# Mutational analysis of a minibinder against a carboxymuconolactone decarboxylase family protein

The target is a carboxymuconolactone decarboxylase family protein from Micromonospora.

Target sequence: MALANAGAVAFGHTATLQVEPALAQLLRLRVAQINNCSYCLLVHHAAARTADIPPSKIETLTAWWETHLFTEEERAALAYAEALTRAADATVNNRFQEAHDRMTTHFTQDEILEIVGVVINMNVWTRLKLAEGAMPTTAPPV

Starting binder sequence: SNYFESFEEFADEAFKRAKAIAKEYGEEYLDIAFNAAESYLMGVPEYEQDIDELVDFVIEAVEKQ

All structures and binding effects are computed and would need experimental confirmation.

## 1. Trial S39L+L41D

Introducing S39L+L41D into the starting binder, the first template, lowers its predicted affinity. Both positions lie in helix 2. Leu39 keeps the serine's contact with target Ala8 and adds Trp125. Asp41 retains the leucine's contact with target Val43 and its backbone hydrogen bond to Tyr39, but loses the one to Lys129, as does binder Val44. Placing a carboxylate against nonpolar Val43 may be costly, although the two mutations are not separated.

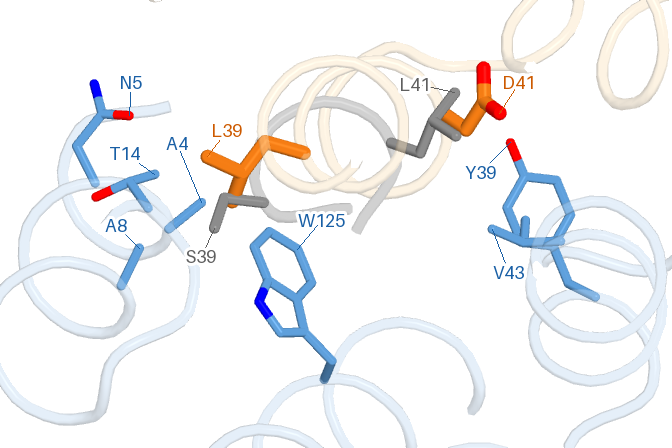
S39L+L41D near target Ala8, Tyr39, Val43 and Trp125, with old side chains gray, new ones orange and target residues blue. In every panel, a dashed line is a polar contact in that particular model; some don't hold up in repeat predictions, and the text doesn't count them.

## 2. Trial M42F

M42F leaves the modelled stability of the complex about the same, and the template stands. In helix 2, Met42 nestles among target Tyr39, Cys40, Val43, Trp125 and Lys129. Phenylalanine keeps these neighbours and reaches His44 and Met122, but the backbone hydrogen bond to Lys129 disappears. The pocket appears to accept a ring, with the extra packing perhaps offsetting the lost bond.

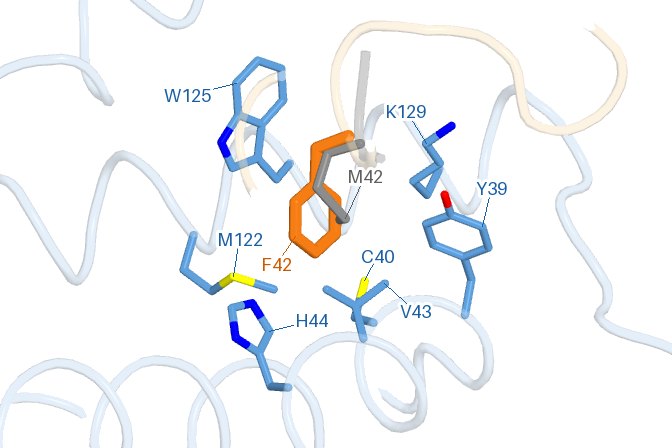
M42F among target Tyr39, Cys40, His44, Met122 and Trp125.

## 3. Trial E8Q+L41N

E8Q+L41N is predicted to bind far more loosely than the template. No reliable bound structure emerges, so only the former contacts offer clues. Glutamine removes the charge with which Glu8, in helix 1, pairs with target Arg49, while asparagine puts a polar amide where Leu41 meets target Val43. Either could be responsible.

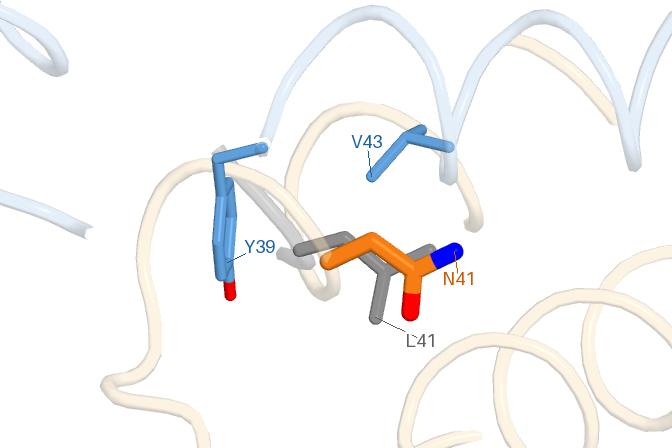
L41N beside target Tyr39 and Val43.

## 4. Trial A11D

A11D, when placed in the template, shifts predicted binding unfavorably. Ala11, in helix 1, only grazes target Leu42 and Ala46, whereas aspartate presses against Val43. Binder Phe7 loses target Tyr39 and Val43, and new contacts elsewhere, including Phe7 with target Pro141, do not compensate. A larger, charged side chain probably disturbs this nonpolar patch.

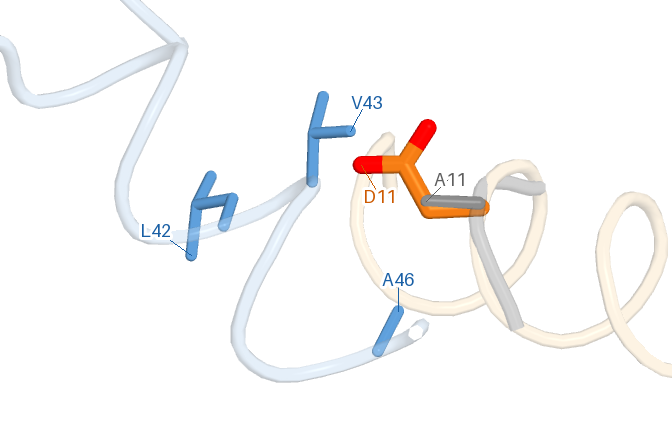
A11D facing target Leu42, Val43 and Ala46.

## 5. Trial A11T+D12N

Relative to the template, A11T+D12N is predicted to disfavor complex formation. Thr11 stays at the fringe of target Leu42 and Ala46 and also brushes Val43. Next along helix 1, Asn12 replaces the aspartate's salt bridge to target Arg49 with a hydrogen bond. The lost charge pairing is a plausible cause, though threonine, which suits helices less well than alanine, may contribute.

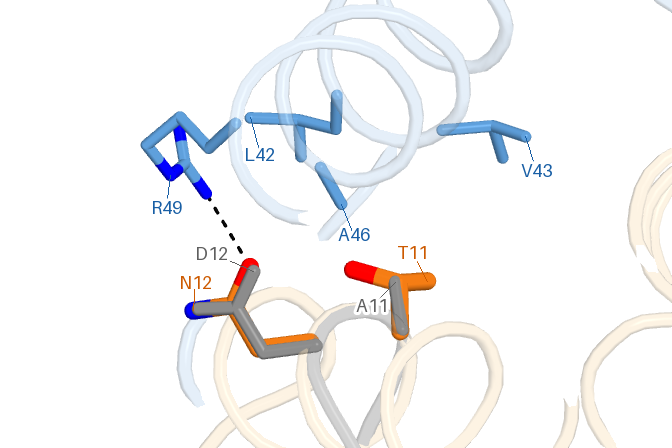
A11T+D12N near target Leu42, Val43, Ala46 and Arg49.

## 6. Trial F4V+E38K

With F4V+E38K included, the binder is expected to underperform the template by a wide margin, and its placement becomes uncertain. Phe4, in the N-terminal loop, has only glancing contact with target Pro140, whereas Glu38, in helix 2, lies against target His44 and hydrogen bonds to it. The charge reversal is the likelier cause, but this pair cannot establish that.

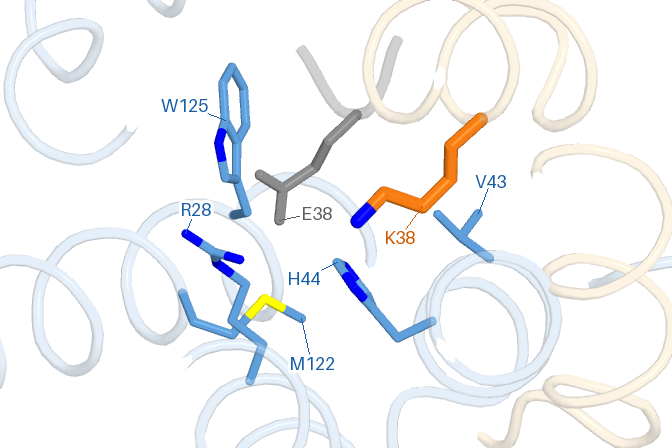
E38K near target Arg28, His44 and Trp125, with the variant overlaid on the earlier design's pose.

## 7. Trial E5A+D50T

Introducing E5A+D50T raises predicted affinity, and this variant becomes the template. Both positions are in loops. Ala5, like the glutamate, only skims target Thr138 and Pro140, now with Ala139 as well, and neither Asp50 nor Thr50 of the binder makes a persistent contact. Elsewhere, binder Glu46 gains a backbone hydrogen bond to target Glu132, while Met42 loses its bond to Lys129. These contacts do not clearly explain the gain, and neither mutation can be credited alone.

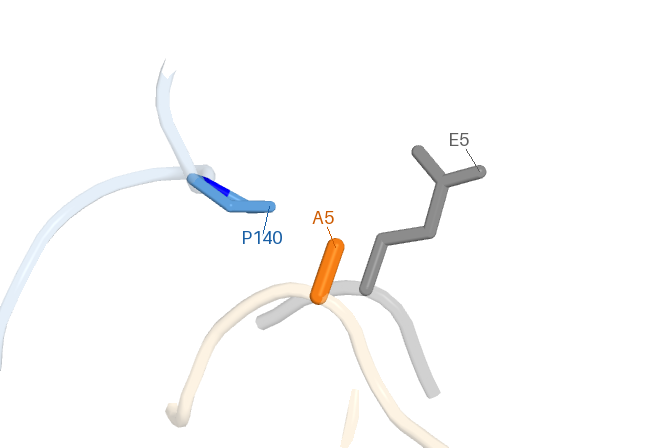
E5A beside target Pro140.

## 8. Trial D31E

D31E leaves the computed stability of the complex essentially unchanged and is not retained. Asp31, in helix 2, rests on target Pro21. The longer glutamate also reaches Thr16 and Leu17 and hydrogen bonds to the Leu17 backbone, while binder Val44 loses target Met1. Added contacts along this loop of the target thus bring no evident net benefit.

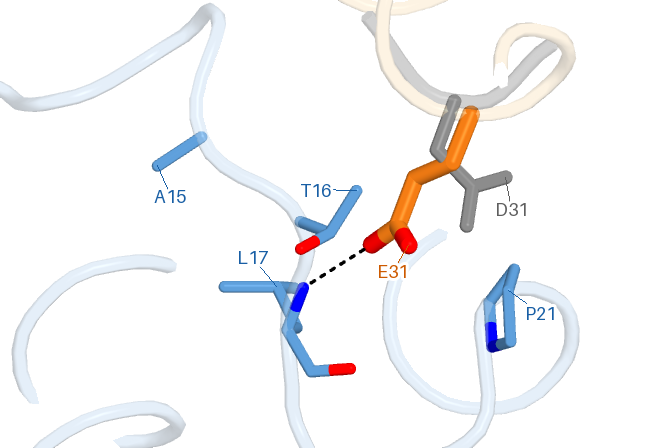
D31E alongside target Thr16, Leu17 and Pro21.

## 9. Trial E38K

E38K on its own is predicted to bind far more loosely than the template, and yields no dependable model of the complex. In the current template, Glu38 forms a salt bridge with target Arg28, hydrogen bonds to Gln25 and lies against His44. Lysine would replace attraction to Arg28 with repulsion. This mutation could therefore account for the result of trial 6 without F4V.

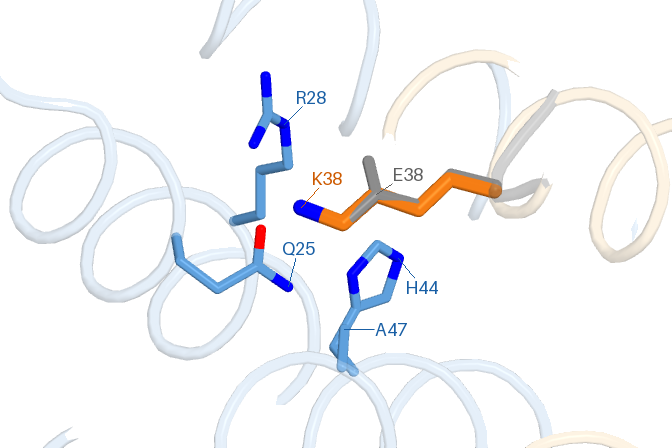
E38K near target Gln25, Arg28 and His44, superposed on the earlier design's pose.

## 10. Trial E46F

E46F, when placed in the template, leaves predicted binding about where it was and is not adopted. Glu46, in the loop after helix 2, touches target Tyr39 and hydrogen bonds through its backbone to Glu132, despite their like charges. Phenylalanine keeps both interactions, removes the charge and adds packing against target Ala134 and Pro136. The contacts do not explain why this fails to help.

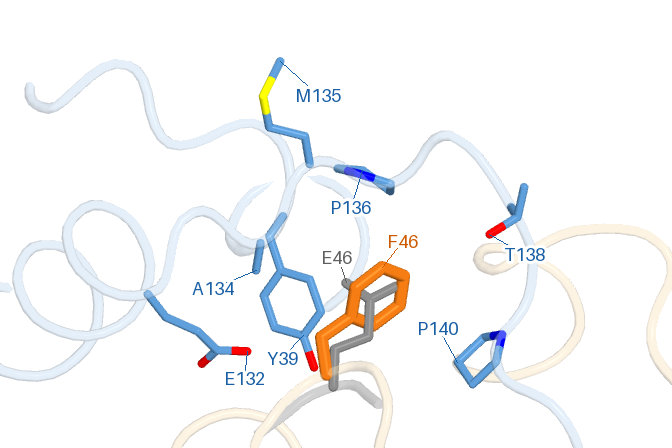
E46F near target Tyr39, Glu132, Ala134 and Pro136.

## 11. Trial F15Y+E38I

Relative to the template, F15Y+E38I is predicted to disfavor complex formation strongly, leaving no well-defined binding mode. Phe15, in helix 1, covers target Val43, Ala46, Ala47 and Thr50, a largely nonpolar surface that may not accommodate a tyrosine hydroxyl. Isoleucine cannot reproduce the polar bonds of Glu38 to target Gln25 and Arg28. Their separate costs are unknown.

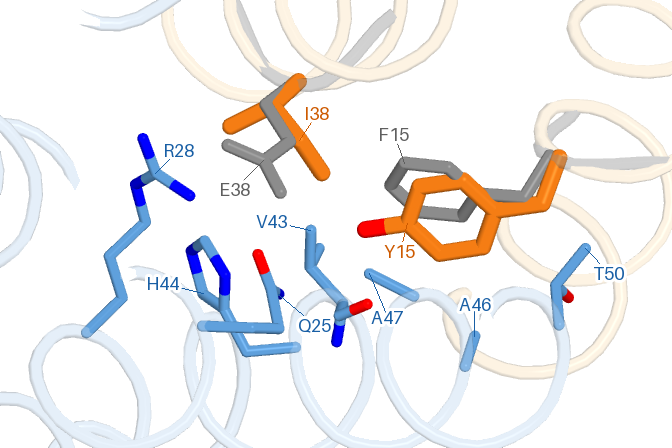
F15Y+E38I near target Gln25, Arg28, Val43 and Thr50, shown on the earlier design's pose.

## 12. Trial L41V+Q49P

With L41V+Q49P included, the binder is expected to fall far short of the template. Val41 still touches target Val43 and bonds through its backbone to Tyr39, but no longer to Lys129. In the loop, Pro49 gives up the glutamine's hydrogen bond to target Tyr39 and merely brushes Val142. Binder Glu46 also loses its bond to target Glu132, although Glu38 and Met42 regain theirs to His44 and Lys129. Branched valine and rigid proline may both distort this stretch of backbone.

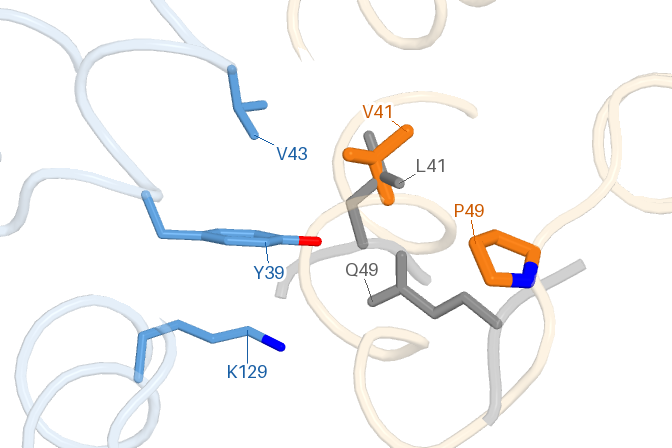
L41V+Q49P around target Tyr39, Val43 and Lys129.

## 13. Trial A11P+M42N

Introducing A11P+M42N sharply lowers predicted affinity, and no credible docked arrangement remains. Proline is likely to disrupt helix 1 where Ala11 faces target Leu42, Val43 and Ala46. Asparagine is shorter and more polar than Met42 and would probably underfill the pocket by target Tyr39 and Trp125. Either change might suffice.

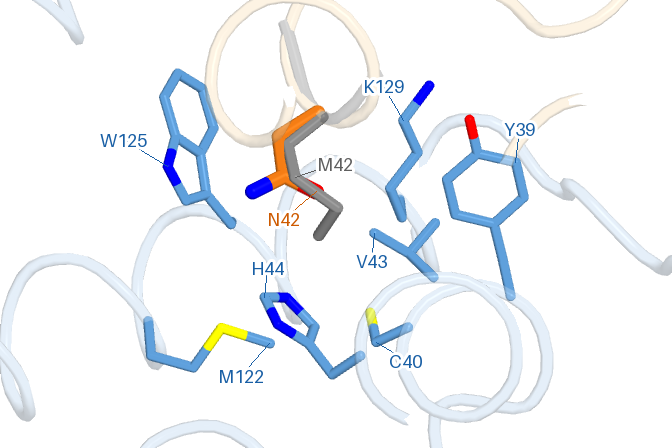
M42N among target Tyr39, Cys40, Trp125 and Lys129, overlaid on the earlier design's pose.

## 14. Trial M42Y

M42Y stabilizes the modelled complex and is carried forward into the template. Tyrosine keeps the methionine's contacts with target Tyr39, Cys40, Trp125 and Lys129, trades Val43 for His44 and Met122, and hydrogen bonds to His44. Binder Glu38 also gains contact with target Trp125. Since phenylalanine reaches similar residues without benefit, the hydroxyl probably makes the difference, although that trial uses an earlier template.

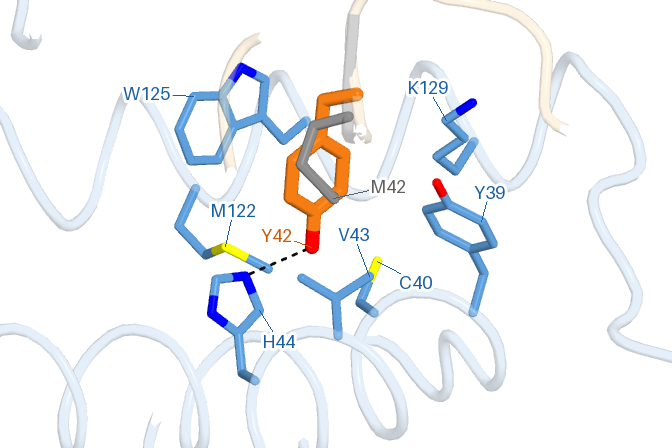
M42Y among target Tyr39, His44, Met122, Trp125 and Lys129.

## 15. Trial N35G+Y42R

N35G+Y42R is predicted to bind much more loosely than the template and cannot be placed reliably on the target. Glycine removes the side chain that Asn35 sets against target Gly12 and may loosen helix 2. Arginine sacrifices the Tyr42 ring and brings positive charge close to target Lys129. The pairing obscures which matters more.

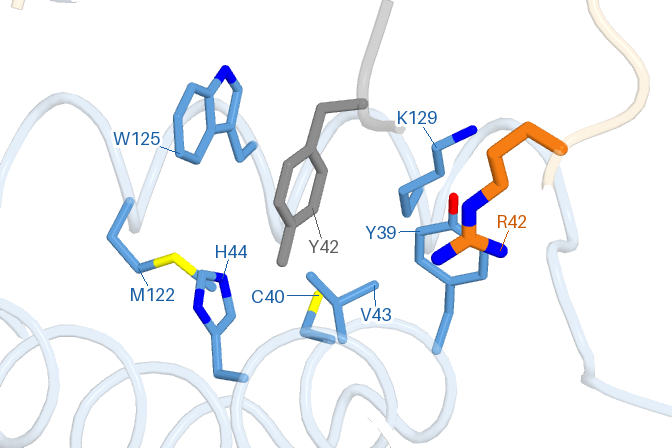
Y42R near target His44, Trp125 and Lys129, superposed on the earlier design's pose.

## 16. Trial F15A+K64Y

F15A+K64Y, when placed in the template, shifts predicted binding very unfavorably, with no convincing complex. Lys64, in helix 3, has no lasting contact with the target, whereas alanine at position 15 removes the ring covering target Val43, Ala46, Ala47 and Thr50. That lost packing is the more probable cause, though it is not tested alone.

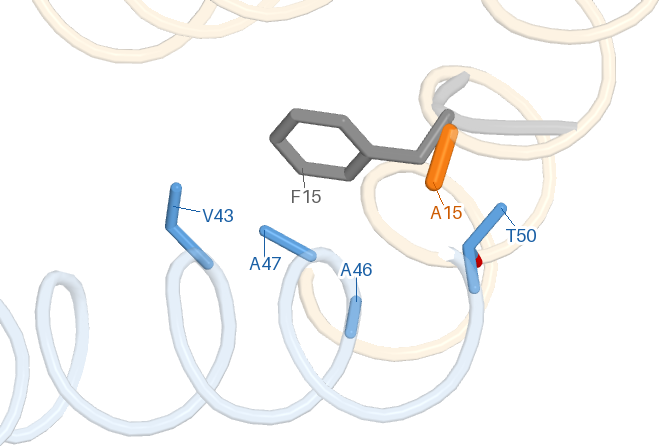
F15A facing target Val43, Ala46, Ala47 and Thr50, shown on the earlier design's pose.

## The resulting design and what the target favors

The best design carries E5A+M42Y+D50T. It is predicted to bind far better than the starting binder, through a confidently modelled interface.

Final binder sequence: SNYFASFEEFADEAFKRAKAIAKEYGEEYLDIAFNAAESYLYGVPEYEQTIDELVDFVIEAVEKQ

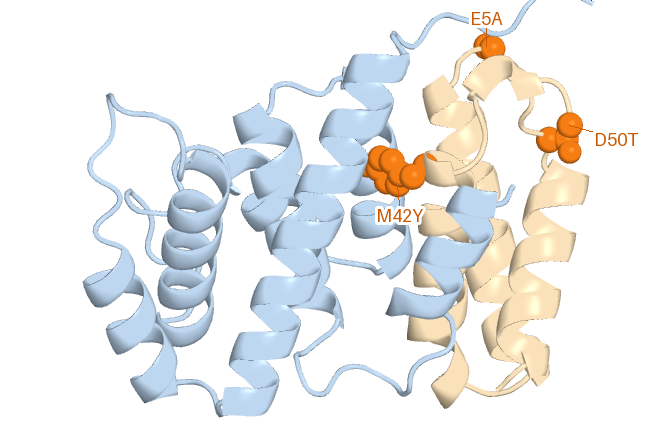
The final complex, with the target pale blue, the binder pale orange and side chains that differ from the start as orange spheres.

The predictions favor a nonpolar face over the target helix running from Tyr39 to Ala51, supplied by binder Phe7, Phe15, Phe34 and Leu41, with a small alanine at position 11. The pocket by target His44, Met122 and Trp125 favors tyrosine at binder position 42, probably because it combines packing with a hydrogen bond.

Around this core, the models favor binder Glu38 opposite target Arg28 and Gln25, and Glu8 and Asp12 opposite Arg49, while binder Lys19 pairs with target Asp52. Binder Leu41, Val44, Glu46 and Gln49 provide hydrogen bonds, mostly from the backbone, to target Tyr39, Lys129 and Glu132. Ala5 and Thr50 in the binder are favored as a pair, and positions 31 and 46 tolerate the larger residues tried without gain.

The clearest changes to avoid are lysine at binder position 38 and aspartate at position 11. On the weaker evidence of paired mutations, the predictions also discourage replacing Phe15 or Leu41, neutralizing the acids facing target Arg49, placing asparagine or arginine at position 42, and introducing proline or glycine along the binding surface.